A binder at this site must cover a largely nonpolar surface of helix and strand while accommodating the charged and polar groups scattered across it. The target is a plasmid stabilization system family protein from the Rhizobium/Agrobacterium group, and the binder is a 115-residue nanobody. All structures and effects on binding described here are computed, not measured.

Target sequence: MTRPLIIHPDAAGELNDLYDYIAERSGSDRAWSYVSAVKSFLADLCAYPERGSLRSGAVDGLRIIGFRRRLSIAFVAREGDVLVLGFFYAGRNIDAALLDQRANPTEGP

Starting nanobody: QVQLQESGGGLVQPGGSLRLSCAASGSVSSILSMGWYRQPPGKQREWVATILFGVITRYADSVKGRFAISRDNAKNTVYLQMNDLKPEDTAVYYCNAEYLSGESWGQGTQVTVSS

This is the structural model for those sequences.
Amino acid sequence: MTRPLIIHPDAAGELNDLYDYIAERSGSDRAWSYVSAVKSFLADLCAYPERGSLRSGAVDGLRIIGFRRRLSIAFVAREGDVLVLGFFYAGRNIDAALLDQRANPTEGP
Amino acid sequence: QVQLQESGGGLVQPGGSLRLSCAASGSVSSILSMGWYRQPPGKQREWVATILFGVITRYADSVKGRFAISRDNAKNTVYLQMNDLKPEDTAVYYCNAEYLSGESWGQGTQVTVSS
């Protein structure tokens, strides 16, 4: 039974920024092919969500998995779904504070 | 599963505008993309526009610059804003939703562009 995929709105925005970046450099067909491949990869991830590197810290159960060497995908496998928290492209540092806010959306202090 | 209901079709003059709506209900959190297709009279259904993950948009060449797809997450509704309409845009417009286990289609809404 495959858990549903939930993408945090800000993570979706990061993927859209990546789409625009690739489209500007390599054309919209290549950009669309890339994000379509990410979609397929996330579908496979929902079937087997215990992949990637488990990270200790503020976000309980946080996992990081690479896609095609240049994209890091931050996610949590929850009881009822897989929640994607962020996309970090081209070696951008993974921002733990950002991911914590996205995983725990009620009031920051 | 996901149920889709289109609305907003009608008769409009060339150069006019129309906004189609597609309201989604049911397992809406499972939706990965939504889109619009159209079937002109006597022709096969053709793709018009897609919105992936609620943000990434793509358009058929014939509608680029004239049509805009958008999503209201609070209402689980996707819109197709159609500007500068032409007689060749006359068709039944269908909403589509794609999720991991399949896809759903609306029943269609008629758009007629004539002088």

Numbering is sequential along each chain and follows no antibody scheme. In the starting model, CDR2 residues Thr50, Leu52, Phe53, Val55 and Ile56 cover a target patch that includes Ile7, Leu15, Tyr19, Trp32 and Val35, while binder Arg58 pairs with target Asp29. Leu32 of CDR1 touches target Leu5 and Lys39. In CDR3, Glu98 forms a salt bridge with target Lys39, and Leu100 rests on target Ala43 and Cys46. Each mutant is built on and compared with the current lead, initially this design.

R58Y makes predicted binding far weaker. Binder Arg58 forms a salt bridge with target Asp29 and lies against Trp32, whereas the tyrosine mutant cannot be placed reliably on the target. Loss of the positive charge is a plausible cause, although the rigid ring may also fit poorly. The starting design remains the current lead.

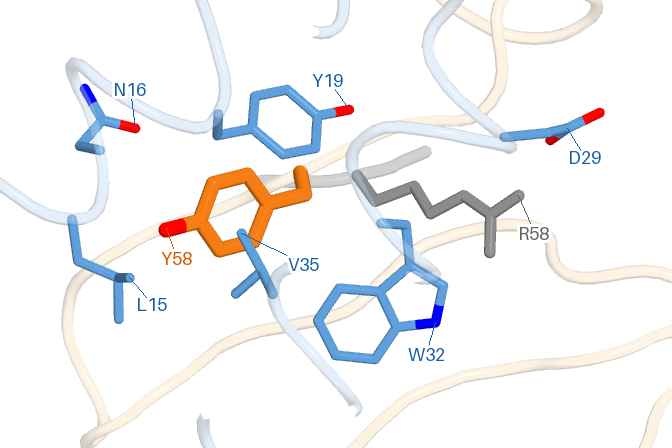
R58Y near target Tyr19, Asp29 and Trp32, with the old side chain in gray, the new one in orange and target residues in blue. Only one of the repeated predictions is pictured each time, with dashes for its possible hydrogen bonds; the text goes by what most predictions agree on, which may be fewer bonds.

When T57K+L100Q is assessed against the target, it is predicted to bind more strongly than the current lead. Binder position 57 only grazes the target with either side chain. At position 100, glutamine gives up leucine's contacts with target Ala43 and Cys46, touches Pro4, and hydrogen bonds to the backbone of Arg3 and Leu5. These bonds could explain the gain, but this mutant does not separate the two mutations. Both are carried forward.

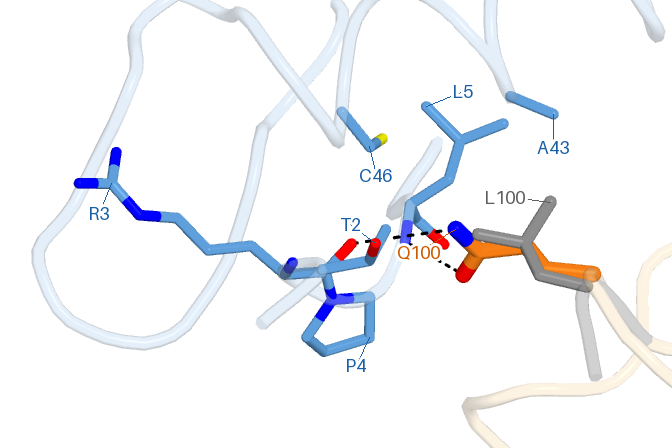
L100Q among target Arg3, Pro4, Leu5, Ala43 and Cys46.

The F53L+Q100L mutant is a weaker predicted binder than the current lead. Binder Leu53 still reaches target Ile7 and Lys39 but loses the phenylalanine's contact with Leu15. Binder Leu100 sits against target Thr2 and Ala43, and its side chain cannot make glutamine's hydrogen bonds. Either loss could contribute, and neither mutation is kept.

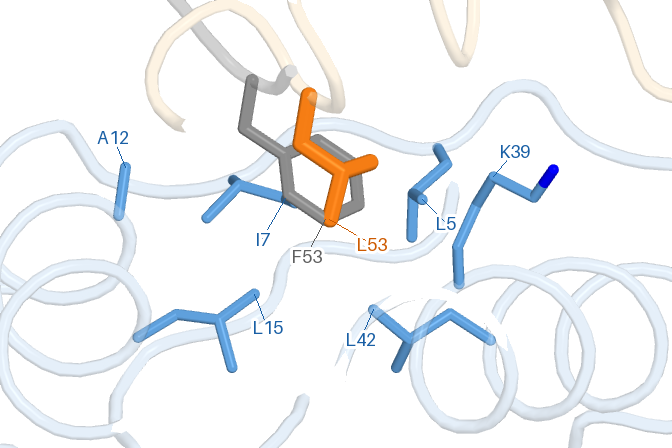
F53L beside target Ile7, Leu15, Lys39 and Leu42.

The computed effect of Q100D is reduced target engagement relative to the current lead. The hydrogen bonds to target Arg3 and Leu5 disappear, leaving aspartate against Ala43, and a new contact between binder Phe53 and target Leu42 does not compensate. Aspartate is shorter than glutamine and has no side-chain donor, which probably makes it a poor partner for this stretch of backbone.

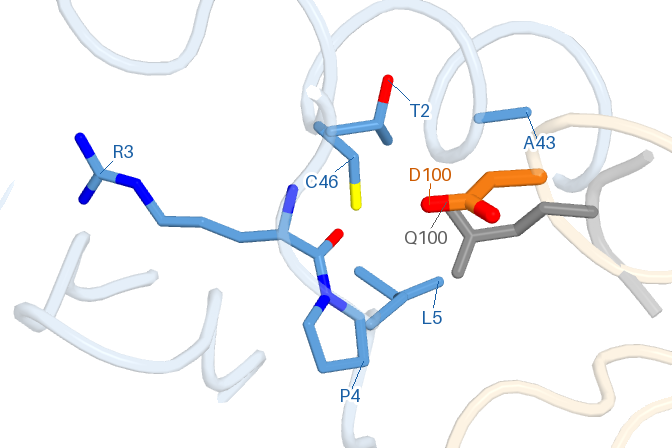
Q100D with target Arg3, Pro4, Leu5 and Ala43.

F53I makes modelled binding much weaker. Binder Phe53 lies among target Ile7, Leu15 and Lys39, and with isoleucine in its place no dependable binding mode emerges. Because isoleucine is also nonpolar, the result suggests that the reach and flat shape of the ring matter in addition to its hydrophobicity. Phe53 stays.

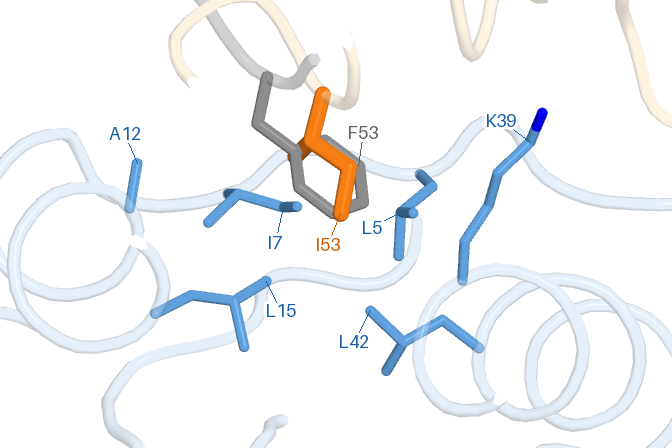
F53I amid target Leu5, Ile7, Leu15 and Lys39.

Assessed for binding, F53K+I56L is predicted to hold the target far less strongly than the current lead. Its position is too uncertain for new contacts to be assigned. Lysine brings a charge to the largely nonpolar surroundings of binder Phe53, while leucine reshapes a side chain that touches target Leu15, Asn16, Tyr19, Trp32 and Val35. The share of each mutation is unresolved, and both are dropped.

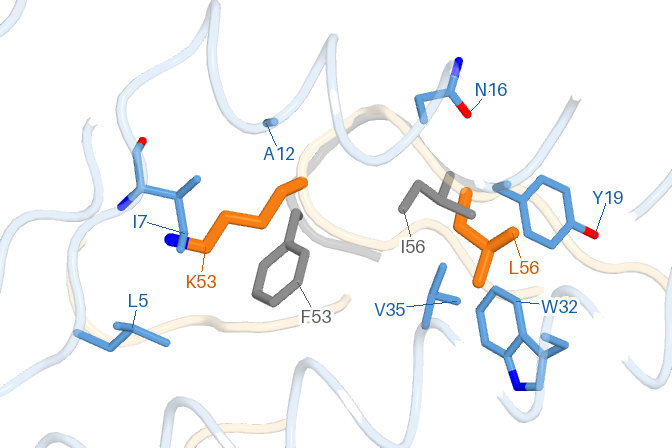
F53K+I56L laid onto the earlier design's pose, with target Ile7, Asn16, Tyr19, Trp32 and Val35.

The R58K mutant is expected to be a stronger binder than the current lead. Lysine preserves the salt bridge with target Asp29 and the contact with Trp32, and it also packs against Ser28 and Asp29. The slimmer side chain may settle more closely against this end of the target helix while supplying the same charge. R58K joins T57K+L100Q in the current lead.

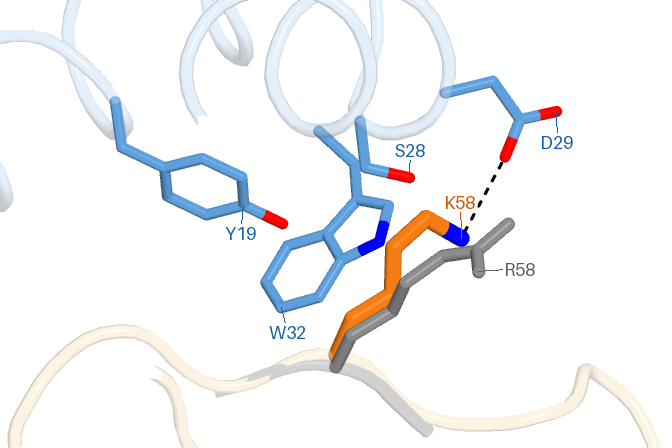
R58K next to target Tyr19, Ser28, Asp29 and Trp32.

Q100L on its own reduces predicted target engagement. Leucine returns to target Ala43 and Cys46, at the cost of the Pro4 contact and the hydrogen bonds to the Arg3 and Leu5 backbone. This reversion isolates binder position 100 and supports a contribution from glutamine to the earlier gain, probably through those bonds. Gln100 is retained.

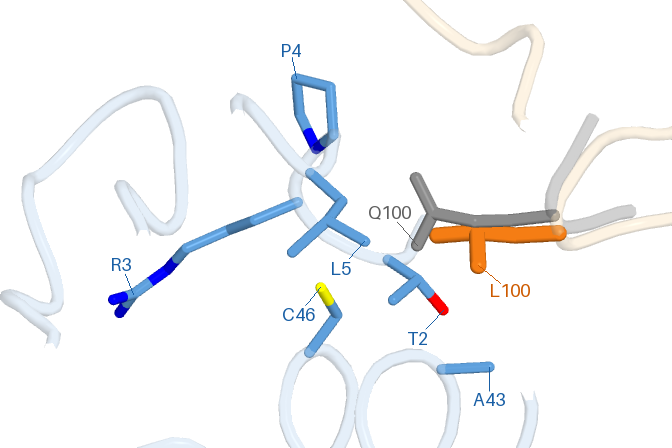
Q100L with target Arg3, Leu5, Ala43 and Cys46.

L52S+Q100N makes computed binding far weaker, and the model finds no trustworthy arrangement of the complex. Serine removes most of the nonpolar bulk that binder Leu52 places against target Trp32, Val35 and Lys39. Asparagine keeps glutamine's amide but is one methylene shorter, so it may fall short of the target backbone. Either explanation is possible, and the pair is discarded.

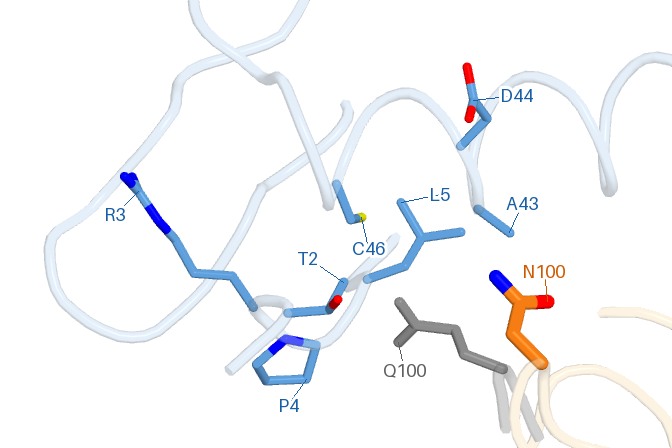
Q100N laid onto the earlier design's pose, near target Arg3, Pro4, Leu5 and Ala43.

Evaluated against the target, Q100F is predicted to bind much less strongly than the current lead. The ring touches target Thr2 and Ala43 but cannot replace glutamine's hydrogen bonds. Elsewhere, binder Lys58 loses its packing against target Asp29. As with leucine, nonpolar contact at position 100 appears to be a poor exchange for polar bonding, and the larger ring may also disturb the fit.

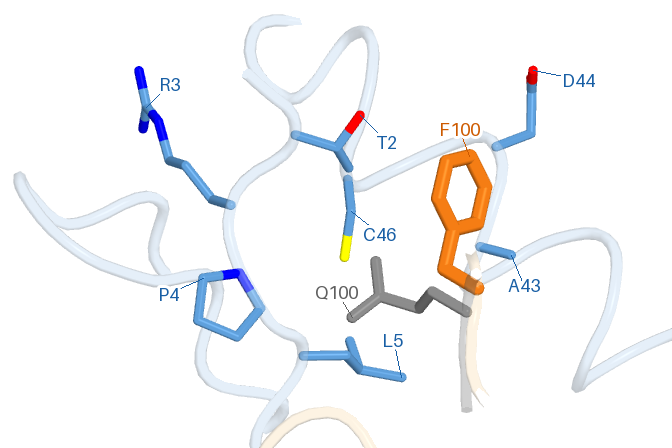
Q100F alongside target Thr2, Arg3, Leu5 and Ala43.

The S29I+L52I mutant is a stronger modelled binder than the current lead. In CDR1, Ser29 only brushes target Leu5 and Ile6, whereas Ile29 packs against Pro4 and Ile6. Binder Ile52 keeps leucine's target partners, Trp32, Val35 and Lys39. Other contacts shift as well: binder Phe53 gains target Leu5 and Leu42, binder Leu32 leaves target Leu5, and binder Lys58 loses packing against target Asp29 while keeping the salt bridge. Broader nonpolar burial may underlie the gain, though neither mutation can be credited alone. Both enter the current lead.

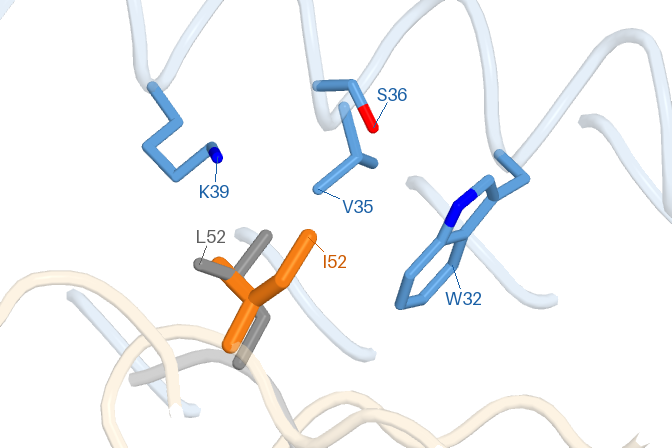
L52I against target Trp32, Val35, Ser36 and Lys39.

The predicted effect of V55L+Q100R is a large reduction in target engagement. Binder Leu55 keeps valine's contact with target Ala12 and adds Asn16. Binder Arg100 forms a salt bridge with target Asp44 and a hydrogen bond to the Ala43 backbone, but the bonds to Arg3 and Leu5 are gone. The new contacts look favorable and do not explain so large a drop. Loss of the original backbone bonds may matter, although V55L could also contribute. Neither mutation is kept.

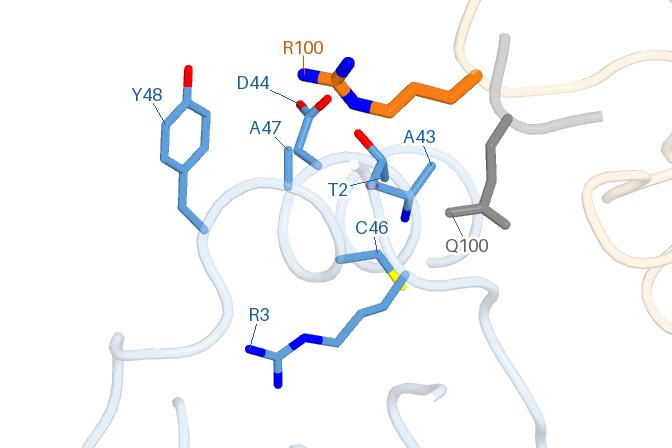
Q100R near target Thr2, Arg3, Ala43 and Asp44.

I52E makes predicted binding far weaker. Glutamate still touches target Trp32 and Lys39 and forms a salt bridge with the latter, but it loses Val35. Binder Ile29 also loses target Pro4, and target Leu5 exchanges its contact with binder Phe53 for one with binder Leu32. Partly burying a carboxylate probably costs more than the salt bridge returns, especially as binder Glu98 already pairs with that lysine. Ile52 stays.

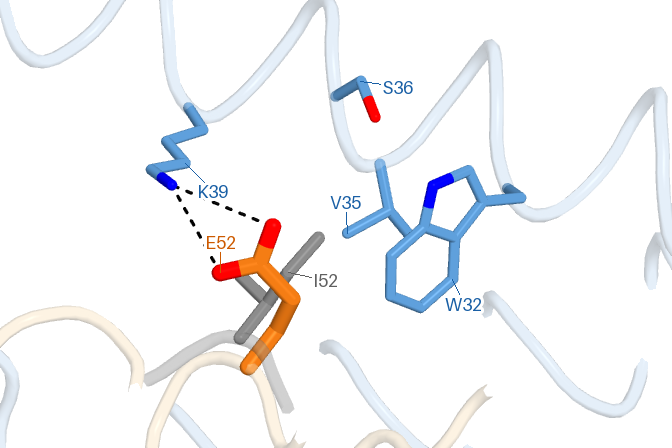
I52E with target Trp32, Val35, Ser36 and Lys39.

When K57G+K58W is assessed, it is expected to bind far less strongly than the current lead. No reliable placement is obtained. Tryptophan cannot reproduce the salt bridge between binder Lys58 and target Asp29, which recalls the result for R58Y. Binder Lys57 makes little contact, but glycine could loosen the local backbone, so the loss cannot be assigned to position 58 alone.

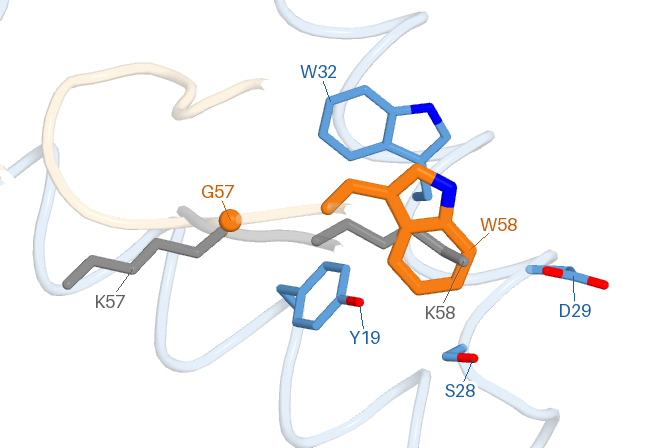
K57G+K58W beside target Tyr19, Ser28, Asp29 and Trp32.

The F53R+E98Q mutant is a much weaker computed binder than the current lead, and its bound geometry is uncertain. Arginine replaces a ring that contacts target Leu5, Ile7, Leu15, Lys39 and Leu42, while glutamine removes the charge that pairs with target Lys39. Adding a cation near that lysine while removing its counterion is plausibly unfavorable, though the two effects are not separated. Both mutations are dropped.

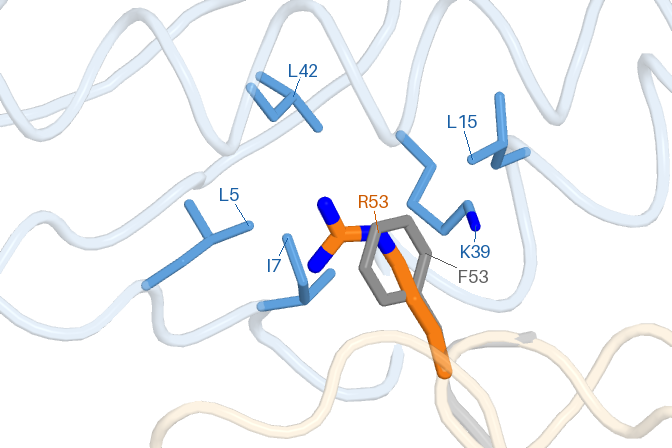
F53R laid onto the earlier design's pose, among target Leu5, Ile7, Leu15, Lys39 and Leu42.

I56L lowers modelled target engagement relative to the current lead. Leucine keeps the contacts with target Leu15, Asn16, Tyr19 and Val35 but no longer touches Trp32. Since the two side chains are isomers, the position of the branch appears to determine how well this space is filled. Binder Ile56 is retained.

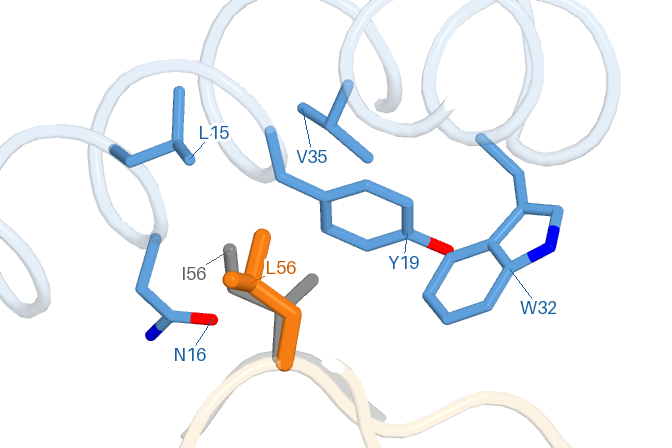
I56L with target Leu15, Asn16, Tyr19, Trp32 and Val35.

The best design overall is S29I+L52I+T57K+R58K+L100Q. It is predicted to bind far more strongly than the starting nanobody, and its interface is modelled with confidence.

Final sequence: QVQLQESGGGLVQPGGSLRLSCAASGSVISILSMGWYRQPPGKQREWVATIIFGVIKKYADSVKGRFAISRDNAKNTVYLQMNDLKPEDTAVYYCNAEYQSGESWGQGTQVTVSS

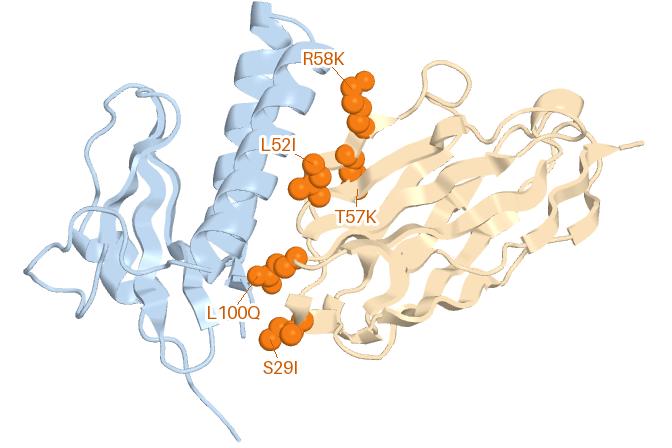
The whole final complex, with the target in pale blue, the binder in pale orange and side chains that differ from the start as orange spheres.

Against this target, the predictions favor a closely fitted nonpolar core in CDR2. Binder Phe53 supplies an aromatic ring for the patch around target Leu5, Ile7, Leu15 and Leu42, and binder Ile52 and Ile56 supply branched aliphatic groups for target Trp32 and Val35. Binder Ile29 extends the coverage to target Pro4 and Ile6, although its benefit is seen only together with Ile52.

Around that core, the predictions favor a positive charge at binder position 58, preferably lysine, opposite target Asp29, and glutamine at binder position 100 to hydrogen bond with the backbone of target Arg3 and Leu5. Binder Glu98 pairs with target Lys39, but its contribution, like that of binder Lys57, is not isolated. The changes to avoid are charge in the nonpolar core, aliphatic replacements for Phe53, altered branching at position 56, aromatic rings at position 58, and side chains at position 100 that give up glutamine's bonds to the target backbone.